Engineer: An asparagine in a target loop sits beside the turn between two of the binder's helices. It belongs to contactin-associated protein like 5-1-like from Asterias, possibly a single domain of it, and the binder is a 92-residue minibinder.

The target sequence: MTNIPPTISGQVIAVDSDPYDVNINYSIPMEQITSLIDQSTKCYQILTAECKNAKIYDGENQLAWWVSRDGARMPNWGGATTIKGCFCYATDNCVSGNRCNCGANVRASDGGRMDDRTKLPVSALHFGSAAPPKEMSYRIENLMCYTQVP

The starting binder: SRKALEEFVAKFRSAASDFGHDAEYYGKQLLKARSPKSKLNILKIFFEKNPNASNEKRLELYRILLEQVKGSDVEAEVKKIVAEAEAAVANQ

Folding the sequences together gives this model.
Amino acid sequence: MTNIPPTISGQVIAVDSDPYDVNINYSIPMEQITSLIDQSTKCYQILTAECKNAKIYDGENQLAWWVSRDGARMPNWGGATTIKGCFCYATDNCVSGNRCNCGANVRASDGGRMDDRTKLPVSALHFGSAAPPKEMSYRIENLMCYTQVP
Amino acid sequence: SRKALEEFVAKFRSAASDFGHDAEYYGKQLLKARSPKSKLNILKIFFEKNPNASNEKRLELYRILLEQVKGSDVEAEVKKIVAEAEAAVANQ
Repeated sequence: MTNIPPTISGQVIAVDSDPYDVNINYSIPMEQITSLIDQSTKCYQILTAECKNAKIYDGENQLAWWVSRDGARMPNWGGATTIKGCFCYATDNCVSGNRCNCGANVRASDGGRMDDRTKLPVSALHFGSAAPPKEMSYRIENLMCYTQVP
Repeated sequence: SRKALEEFVAKFRSAASDFGHDAEYYGKQLLKARSPKSKLNILKIFFEKNPNASNEKRLELYRILLEQVKGSDVEAEVKKIVAEAEAAVANQ
């Protein structure tokens, strides 16, 4: 098991502007990260949003996203990269009707493993409509890679 | 009840312990599941991410799920999955 922390690993950061864009920086060059991922059989990175009234999806309209290693806007917030929604949407477990828990009029959380080795690590985040008086904060964790299933 | 949920998740984590980080992660997701259907969907995703899991392990974990979802709208579907896993174990 190898971990590669982003420079802000584990920090809870409030989204304070509309739009909000942040690059996710790592302490080693992307070429080295890519080599580790290519040598691994599984990788994952956990991304968590905590929210009140701020949305990741508004119906089918994506308002917040992570950006892949290759610069692509990604549709999922947890779960498979083919899911246009949050992990709760993939598991029929959302508290709101907006493909995510976020956007409900109560404090909520969306997060999960990004686990597509071809898209990791997370290179950037975007939030389009999350500034105060809406509440949104995020936490990104280490890239985790390993060479063996359990 | 919350106690019943915690006992279910403890059984899952114990039975899935060979899957290491996945057992821990999907155990946490099962604690957050708000319906029997969500629990079934989580277990389906667990095995999609672990496609080489043995028939015996599939049977064991789906039997644990079946006890949790008795009387629910997914009981019949989980019974079918368990029966398929039993047949797979018997035929290997």

How does the binder meet that asparagine?

Analyst: Every structure and binding effect here is computed, with none measured in a laboratory. The asparagine is target N93, and binder K32, R34 and S38 gather around it. Further along, the binder's second and third helices cover target F87 and T91, while binder D22 pairs with target K42 and R113, and binder K49 with target D115.

Engineer: Would the binder replacement A33->R bind the target less well than the starting design?

Analyst: Yes, it is predicted to bind far less well. Either side chain in this loop position only grazes target N93. Binder R34 gains a hydrogen bond to target T91, but binder K32 loses its bond to N93, and binder Y25 loses its contact with target G112 and its bond to the R113 backbone. The larger residue may disturb how the binder sits.

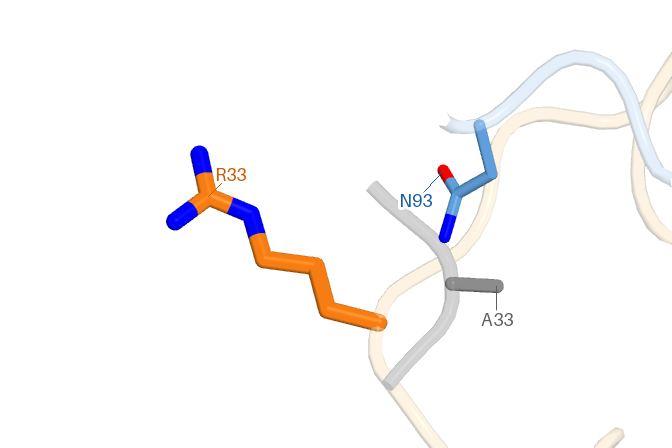
Binder A33->R beside target N93, with the old side chain gray, the new one orange and target residues blue. Dashes in these pictures mark polar contacts in a single prediction; the discussion ignores those that don't recur across predictions.

Engineer: What is the expected outcome of S38->A?

Analyst: Binding is likely improved. In the third helix, serine hydrogen-bonds to target N93 and to the backbone of T91 and D92, whereas alanine simply rests against N93. Alanine favors a helix and has no hydroxyl to strip of water, which may outweigh the lost bonds. This candidate becomes the incumbent, the design to beat.

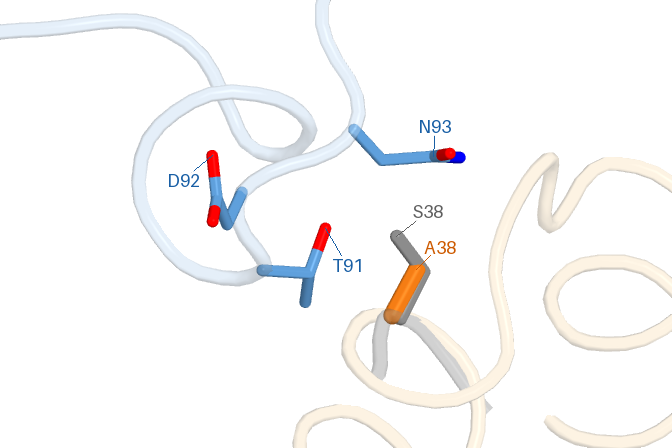
Binder S38->A with target T91, D92 and N93.

Engineer: Does a candidate with A33->L, I45->E and K49->N show enhanced affinity over the incumbent?

Analyst: No, predicted affinity is greatly diminished, and the binder has no reliable placement. In the incumbent, A33 skims target N93, I45 lies lightly against target F87, A90 and T91, and K49 forms a salt bridge with target D115. Putting a carboxylate by a largely nonpolar patch and removing that bridge could both cost, but the effects cannot be separated.

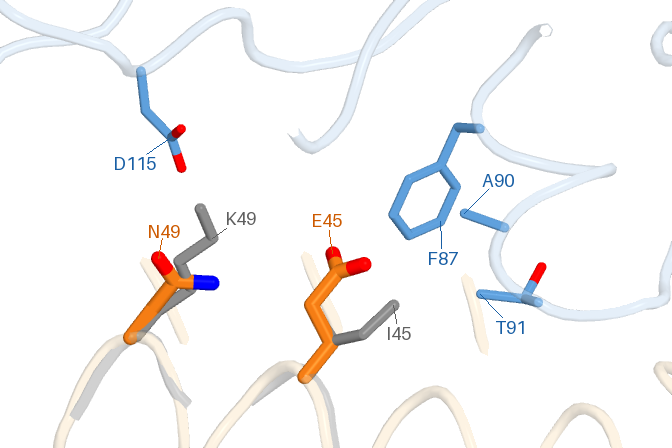
Binder I45->E and K49->N, laid onto the earlier design's pose, with target F87, A90, T91 and D115.

Engineer: If we swap in R34->Y, does the binder hold on any differently?

Analyst: Yes, in the model it loses much of its hold. From the binder's loop, arginine hydrogen-bonds to the backbone of target N93 and C94 and lies against V95. Tyrosine keeps the bond from its own backbone to N93 and leans on that residue, but gives up the rest. Its ring apparently cannot stand in for arginine's long, hydrogen-donating side chain.

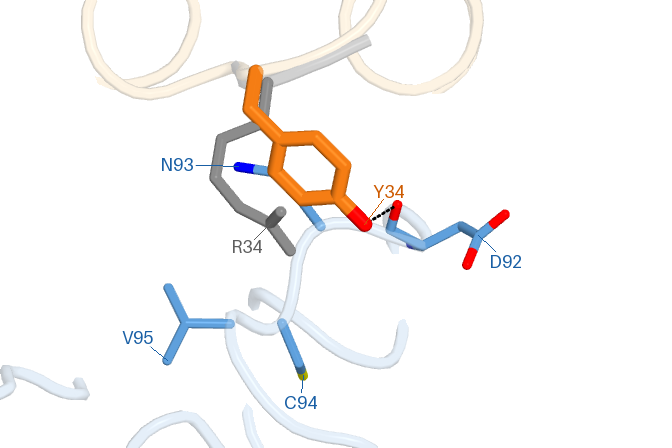
Binder R34->Y with target D92, N93, C94 and V95.

Engineer: In which direction does A33->I shift affinity?

Analyst: Downward, with a large predicted drop. Like alanine, isoleucine hardly reaches target N93. Binder H21 picks up target Y146, but K32 and R34 lose their backbone bonds to N93, and Y25 leaves target G112. Since arginine also disrupts contacts from here, I infer that this loop position tolerates bulk poorly.

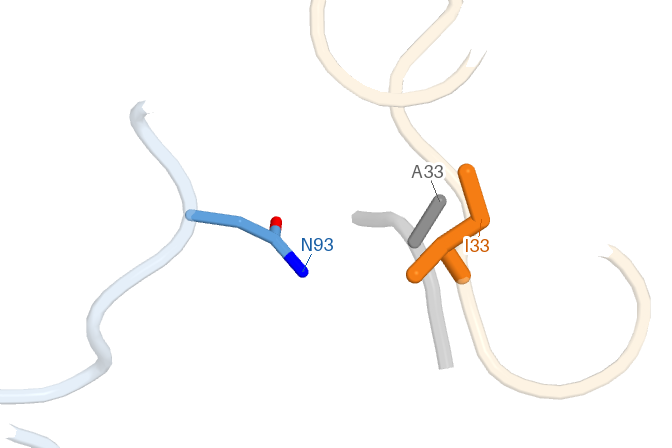
Binder A33->I beside target N93.

Engineer: Is binding diminished with Q29->S and R34->K together?

Analyst: Yes, sharply, according to the prediction. Q29 in the second helix lies against target F87, which the shorter serine scarcely reaches. K34 still touches target N93 and bonds to it through its own backbone, but loses V95 and the bonds to the N93 and C94 backbone. Either replacement could contribute.

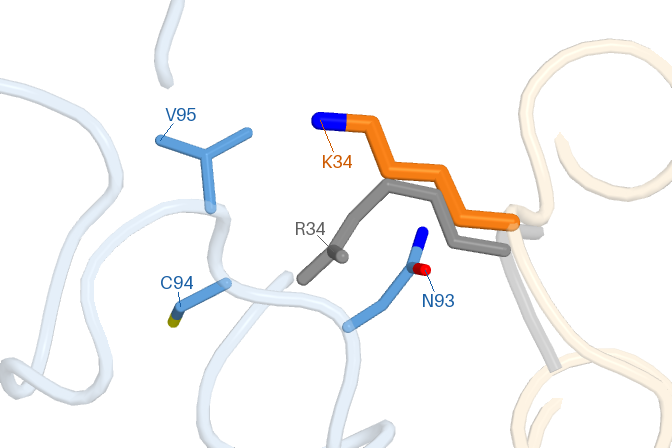
Binder R34->K with target N93, C94 and V95.

Engineer: Would R34->Q bind less well than the incumbent?

Analyst: Yes, much less well in the model. Glutamine preserves the hydrogen bonding to target N93, including its backbone, yet misses C94 and V95. Satisfying N93 alone seems insufficient.

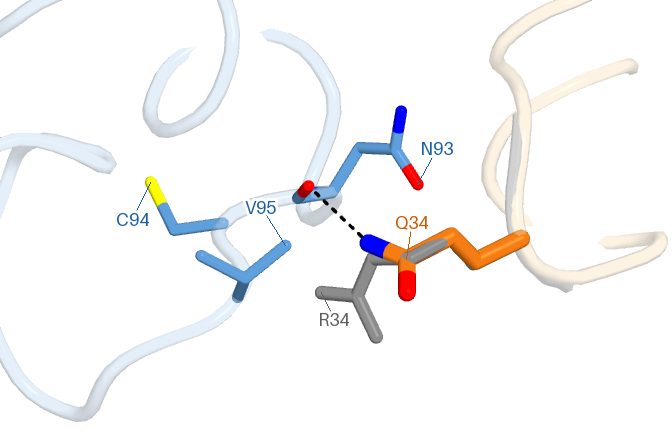
Binder R34->Q with target N93, C94 and V95.

Engineer: What should we expect from R34->K by itself?

Analyst: Binding is likely to be severely impaired. Lysine again settles against target N93, losing V95 and the bonds to the N93 and C94 backbone. This replacement is thus enough for a large loss without Q29->S. Because the charge is preserved, arginine's reach and its broad guanidinium group probably make the difference.

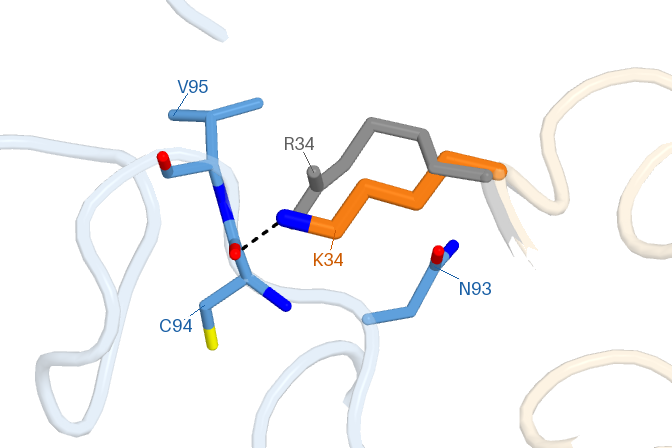
Binder R34->K alone, with target N93, C94 and V95.

Engineer: Does R34->N enhance affinity?

Analyst: No, computed affinity falls a long way. Asparagine touches and hydrogen-bonds to target N93, but no longer binds the target's backbone or meets V95. Every substitute for R34 has lost both C94 and V95, which suggests that spanning this loop is what counts.

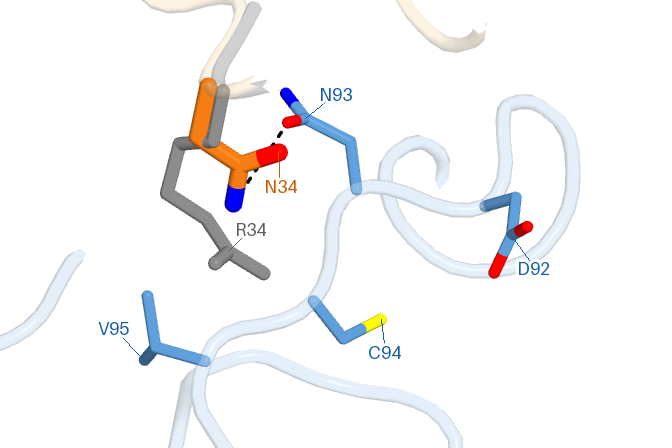
Binder R34->N with target D92, N93, C94 and V95.

Engineer: With H21->P and Q29->E, does the binder's hold change?

Analyst: Yes, it is predicted to hold on better. H21, early in the second helix, touches only target M1. Proline adds target Y44 and Y146, along with a backbone hydrogen bond to R113. E29 stays against target F87, and binder Y26 joins it there, although Y25 loses its bond to the R113 backbone. Proline is often comfortable near the start of a helix, and its ring suits aromatic neighbors, but neither replacement can be credited alone. Both join A38 in the new incumbent.

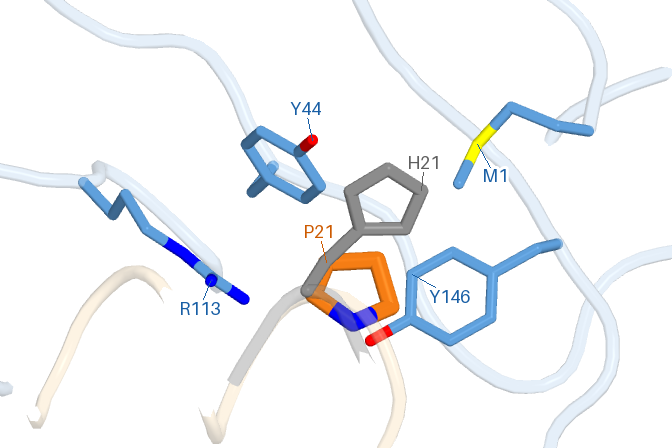
Binder H21->P with target M1, Y44, R113 and Y146.

Engineer: Which way do I42->Y and K49->T move affinity?

Analyst: Steeply downward, by prediction. In the third helix, Y42 keeps isoleucine's contact with target T91 and adds F87, but binder Y26 loses F87 and R34 loses V95. T49 gives up lysine's salt bridge to target D115 and its backbone bond to K42, merely brushing both. Crowding around F87 and the missing charge pair are both plausible causes.

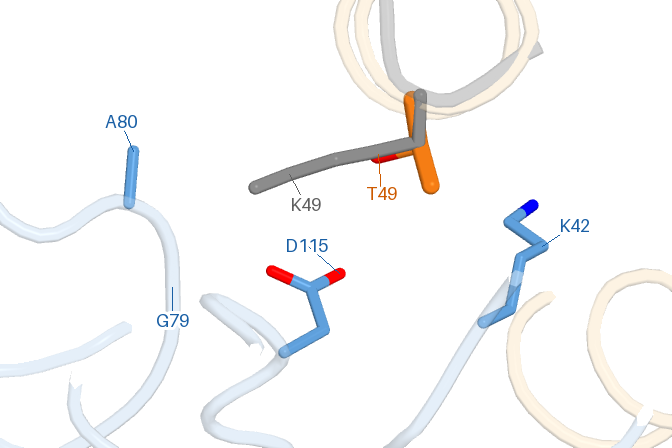
Binder K49->T with target K42, G79, A80 and D115.

Engineer: Is binding diminished by Y25->A, A38->Y and I45->M?

Analyst: Yes, the expected loss is large, and the modelled placement is too uncertain to read contacts from. In the incumbent, Y25 lies against target R113, A38 against N93, and I45 against F87 and A90. The candidate removes one ring, adds another where a small residue sat, and reshapes a nonpolar contact, so no single cause stands out.

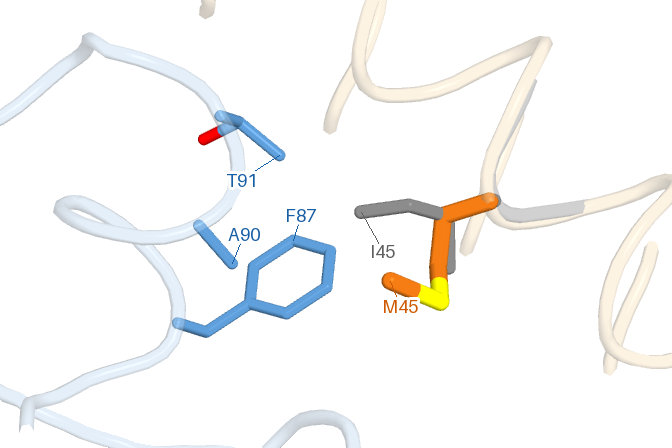
Binder I45->M, laid onto the earlier design's pose, with target F87, A90 and T91.

Engineer: Would Y25->D, Y26->A and K37->Y bind less well?

Analyst: Yes, far less well by prediction, again without a dependable binding position. The incumbent's Y25 and Y26 cover target R113 and F87 respectively, while K37 has no lasting contact. Aspartate might seem a natural partner for R113, but it lacks tyrosine's broad face. Losing the rings may be the cost, though none of these replacements is isolated.

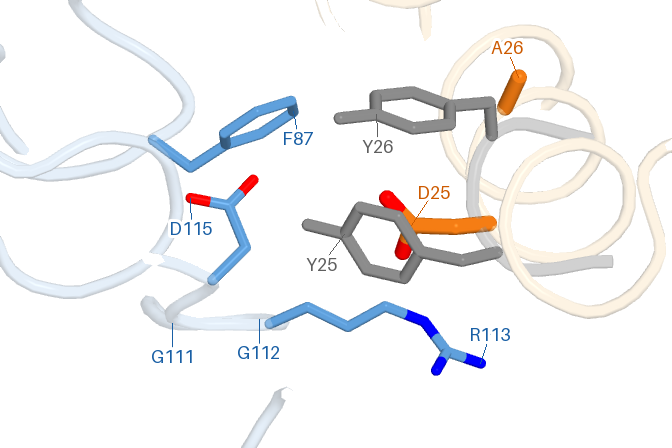
Binder Y25->D and Y26->A with target F87, G111, G112, R113 and D115.

Engineer: What is the forecast for F19->Y, D22->E and K39->A?

Analyst: Binding is likely improved. At the end of the first helix, Y19 loses phenylalanine's backbone bond to target Q148, but binder D18 now makes one. E22 keeps the salt bridge to target K42, trades the bridge to R113 for close packing, and comes near the like-charged D115. Position 39 has no steady contact either way. These contacts do not clearly explain the gain, and all three replacements pass together into the new incumbent.

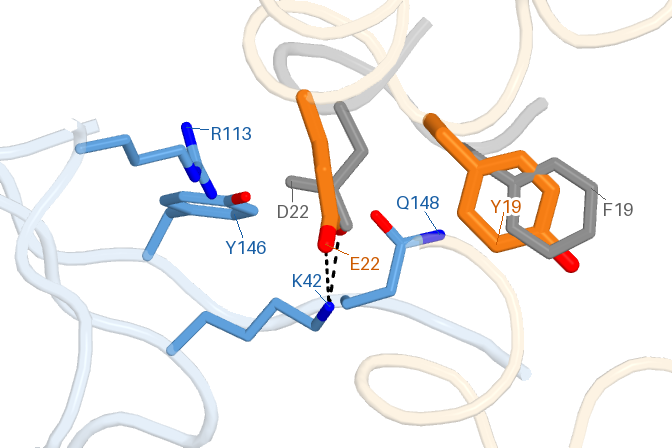
Binder D22->E and F19->Y with target K42, R113, Y146 and Q148.

Engineer: Do E22->Y, A38->Y and I45->F enhance affinity?

Analyst: No, modelled affinity is much diminished. Y22 stays against target R113 but forfeits the K42 salt bridge. Y38 and F45 each add target T91 to their contacts, and binder I42 reaches F87. Meanwhile, binder K32 and R34 lose their backbone bonds to N93, and D18 loses its bond to Q148. The added bulk may prop the binder away from its polar partners.

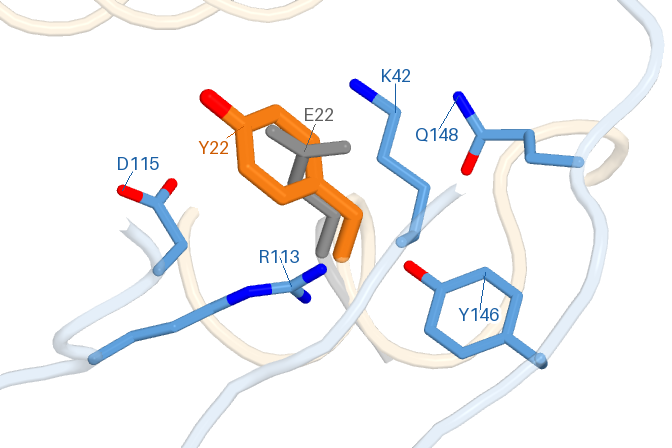
Binder E22->Y with target K42, R113, D115, Y146 and Q148.

Engineer: If we swap in Y19->L and K32->R, does the hold differ?

Analyst: Yes, it is predicted to weaken. Leucine, like tyrosine, only skims target Q148. R32, closing the second helix, keeps the backbone bond to target N93 and adds a bond to the S109 backbone, while binder K37 gains a salt bridge with target D92. However, binder D18 loses Q148, P21 loses Y44, and I45 loses A90. The gains apparently fail to offset loosening elsewhere.

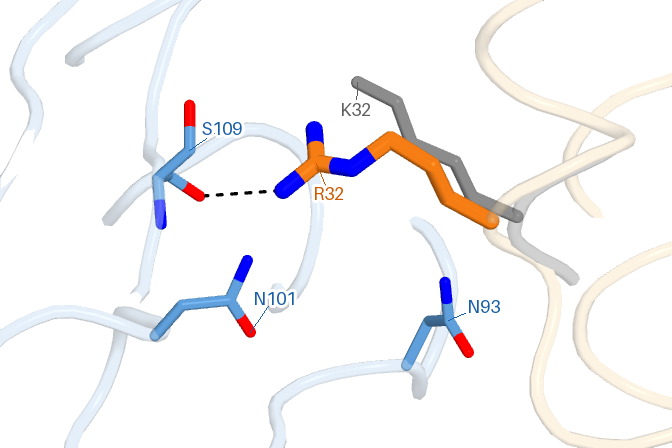
Binder K32->R with target N93, N101 and S109.

Engineer: Which design comes out best overall?

Analyst: The incumbent carrying F19->Y, H21->P, D22->E, Q29->E, S38->A and K39->A. It is predicted to bind far better than the starting design, with a confidently modelled interface.

Its sequence: SRKALEEFVAKFRSAASDYGPEAEYYGKELLKARSPKAALNILKIFFEKNPNASNEKRLELYRILLEQVKGSDVEAEVKKIVAEAEAAVANQ

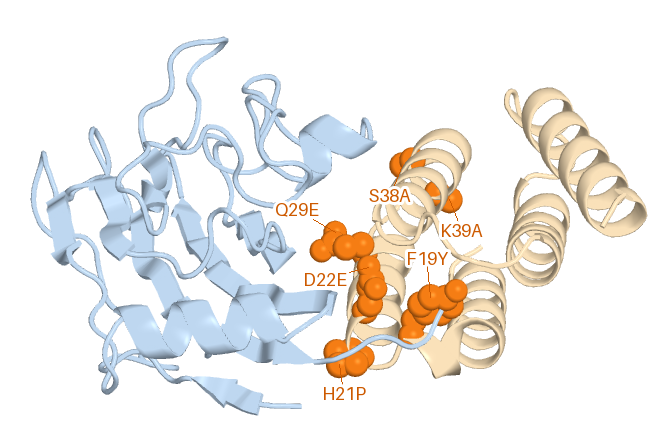
The whole final complex, with the target pale blue, the binder pale orange and side chains that differ from the start as orange spheres.

Engineer: What does this target want from a binder?

Analyst: The predictions most clearly favor arginine at binder position 34, spanning target N93, C94 and V95, with small alanines nearby at 33 and 38. With less certainty, since these positions change only in combination, they favor proline at 21 against target M1 and Y44, tyrosines at 25 and 26 against R113 and F87, and isoleucines at 42 and 45 over T91, F87 and A90. They likewise favor an acidic residue at 22 for target K42 and lysine at 49 for D115.

They argue against replacing R34, even with lysine, and against enlarging position 33. Combinations that strip out the tyrosines, remove those salt bridges or crowd the third helix with aromatic rings are also predicted to weaken binding, even when they create new contacts.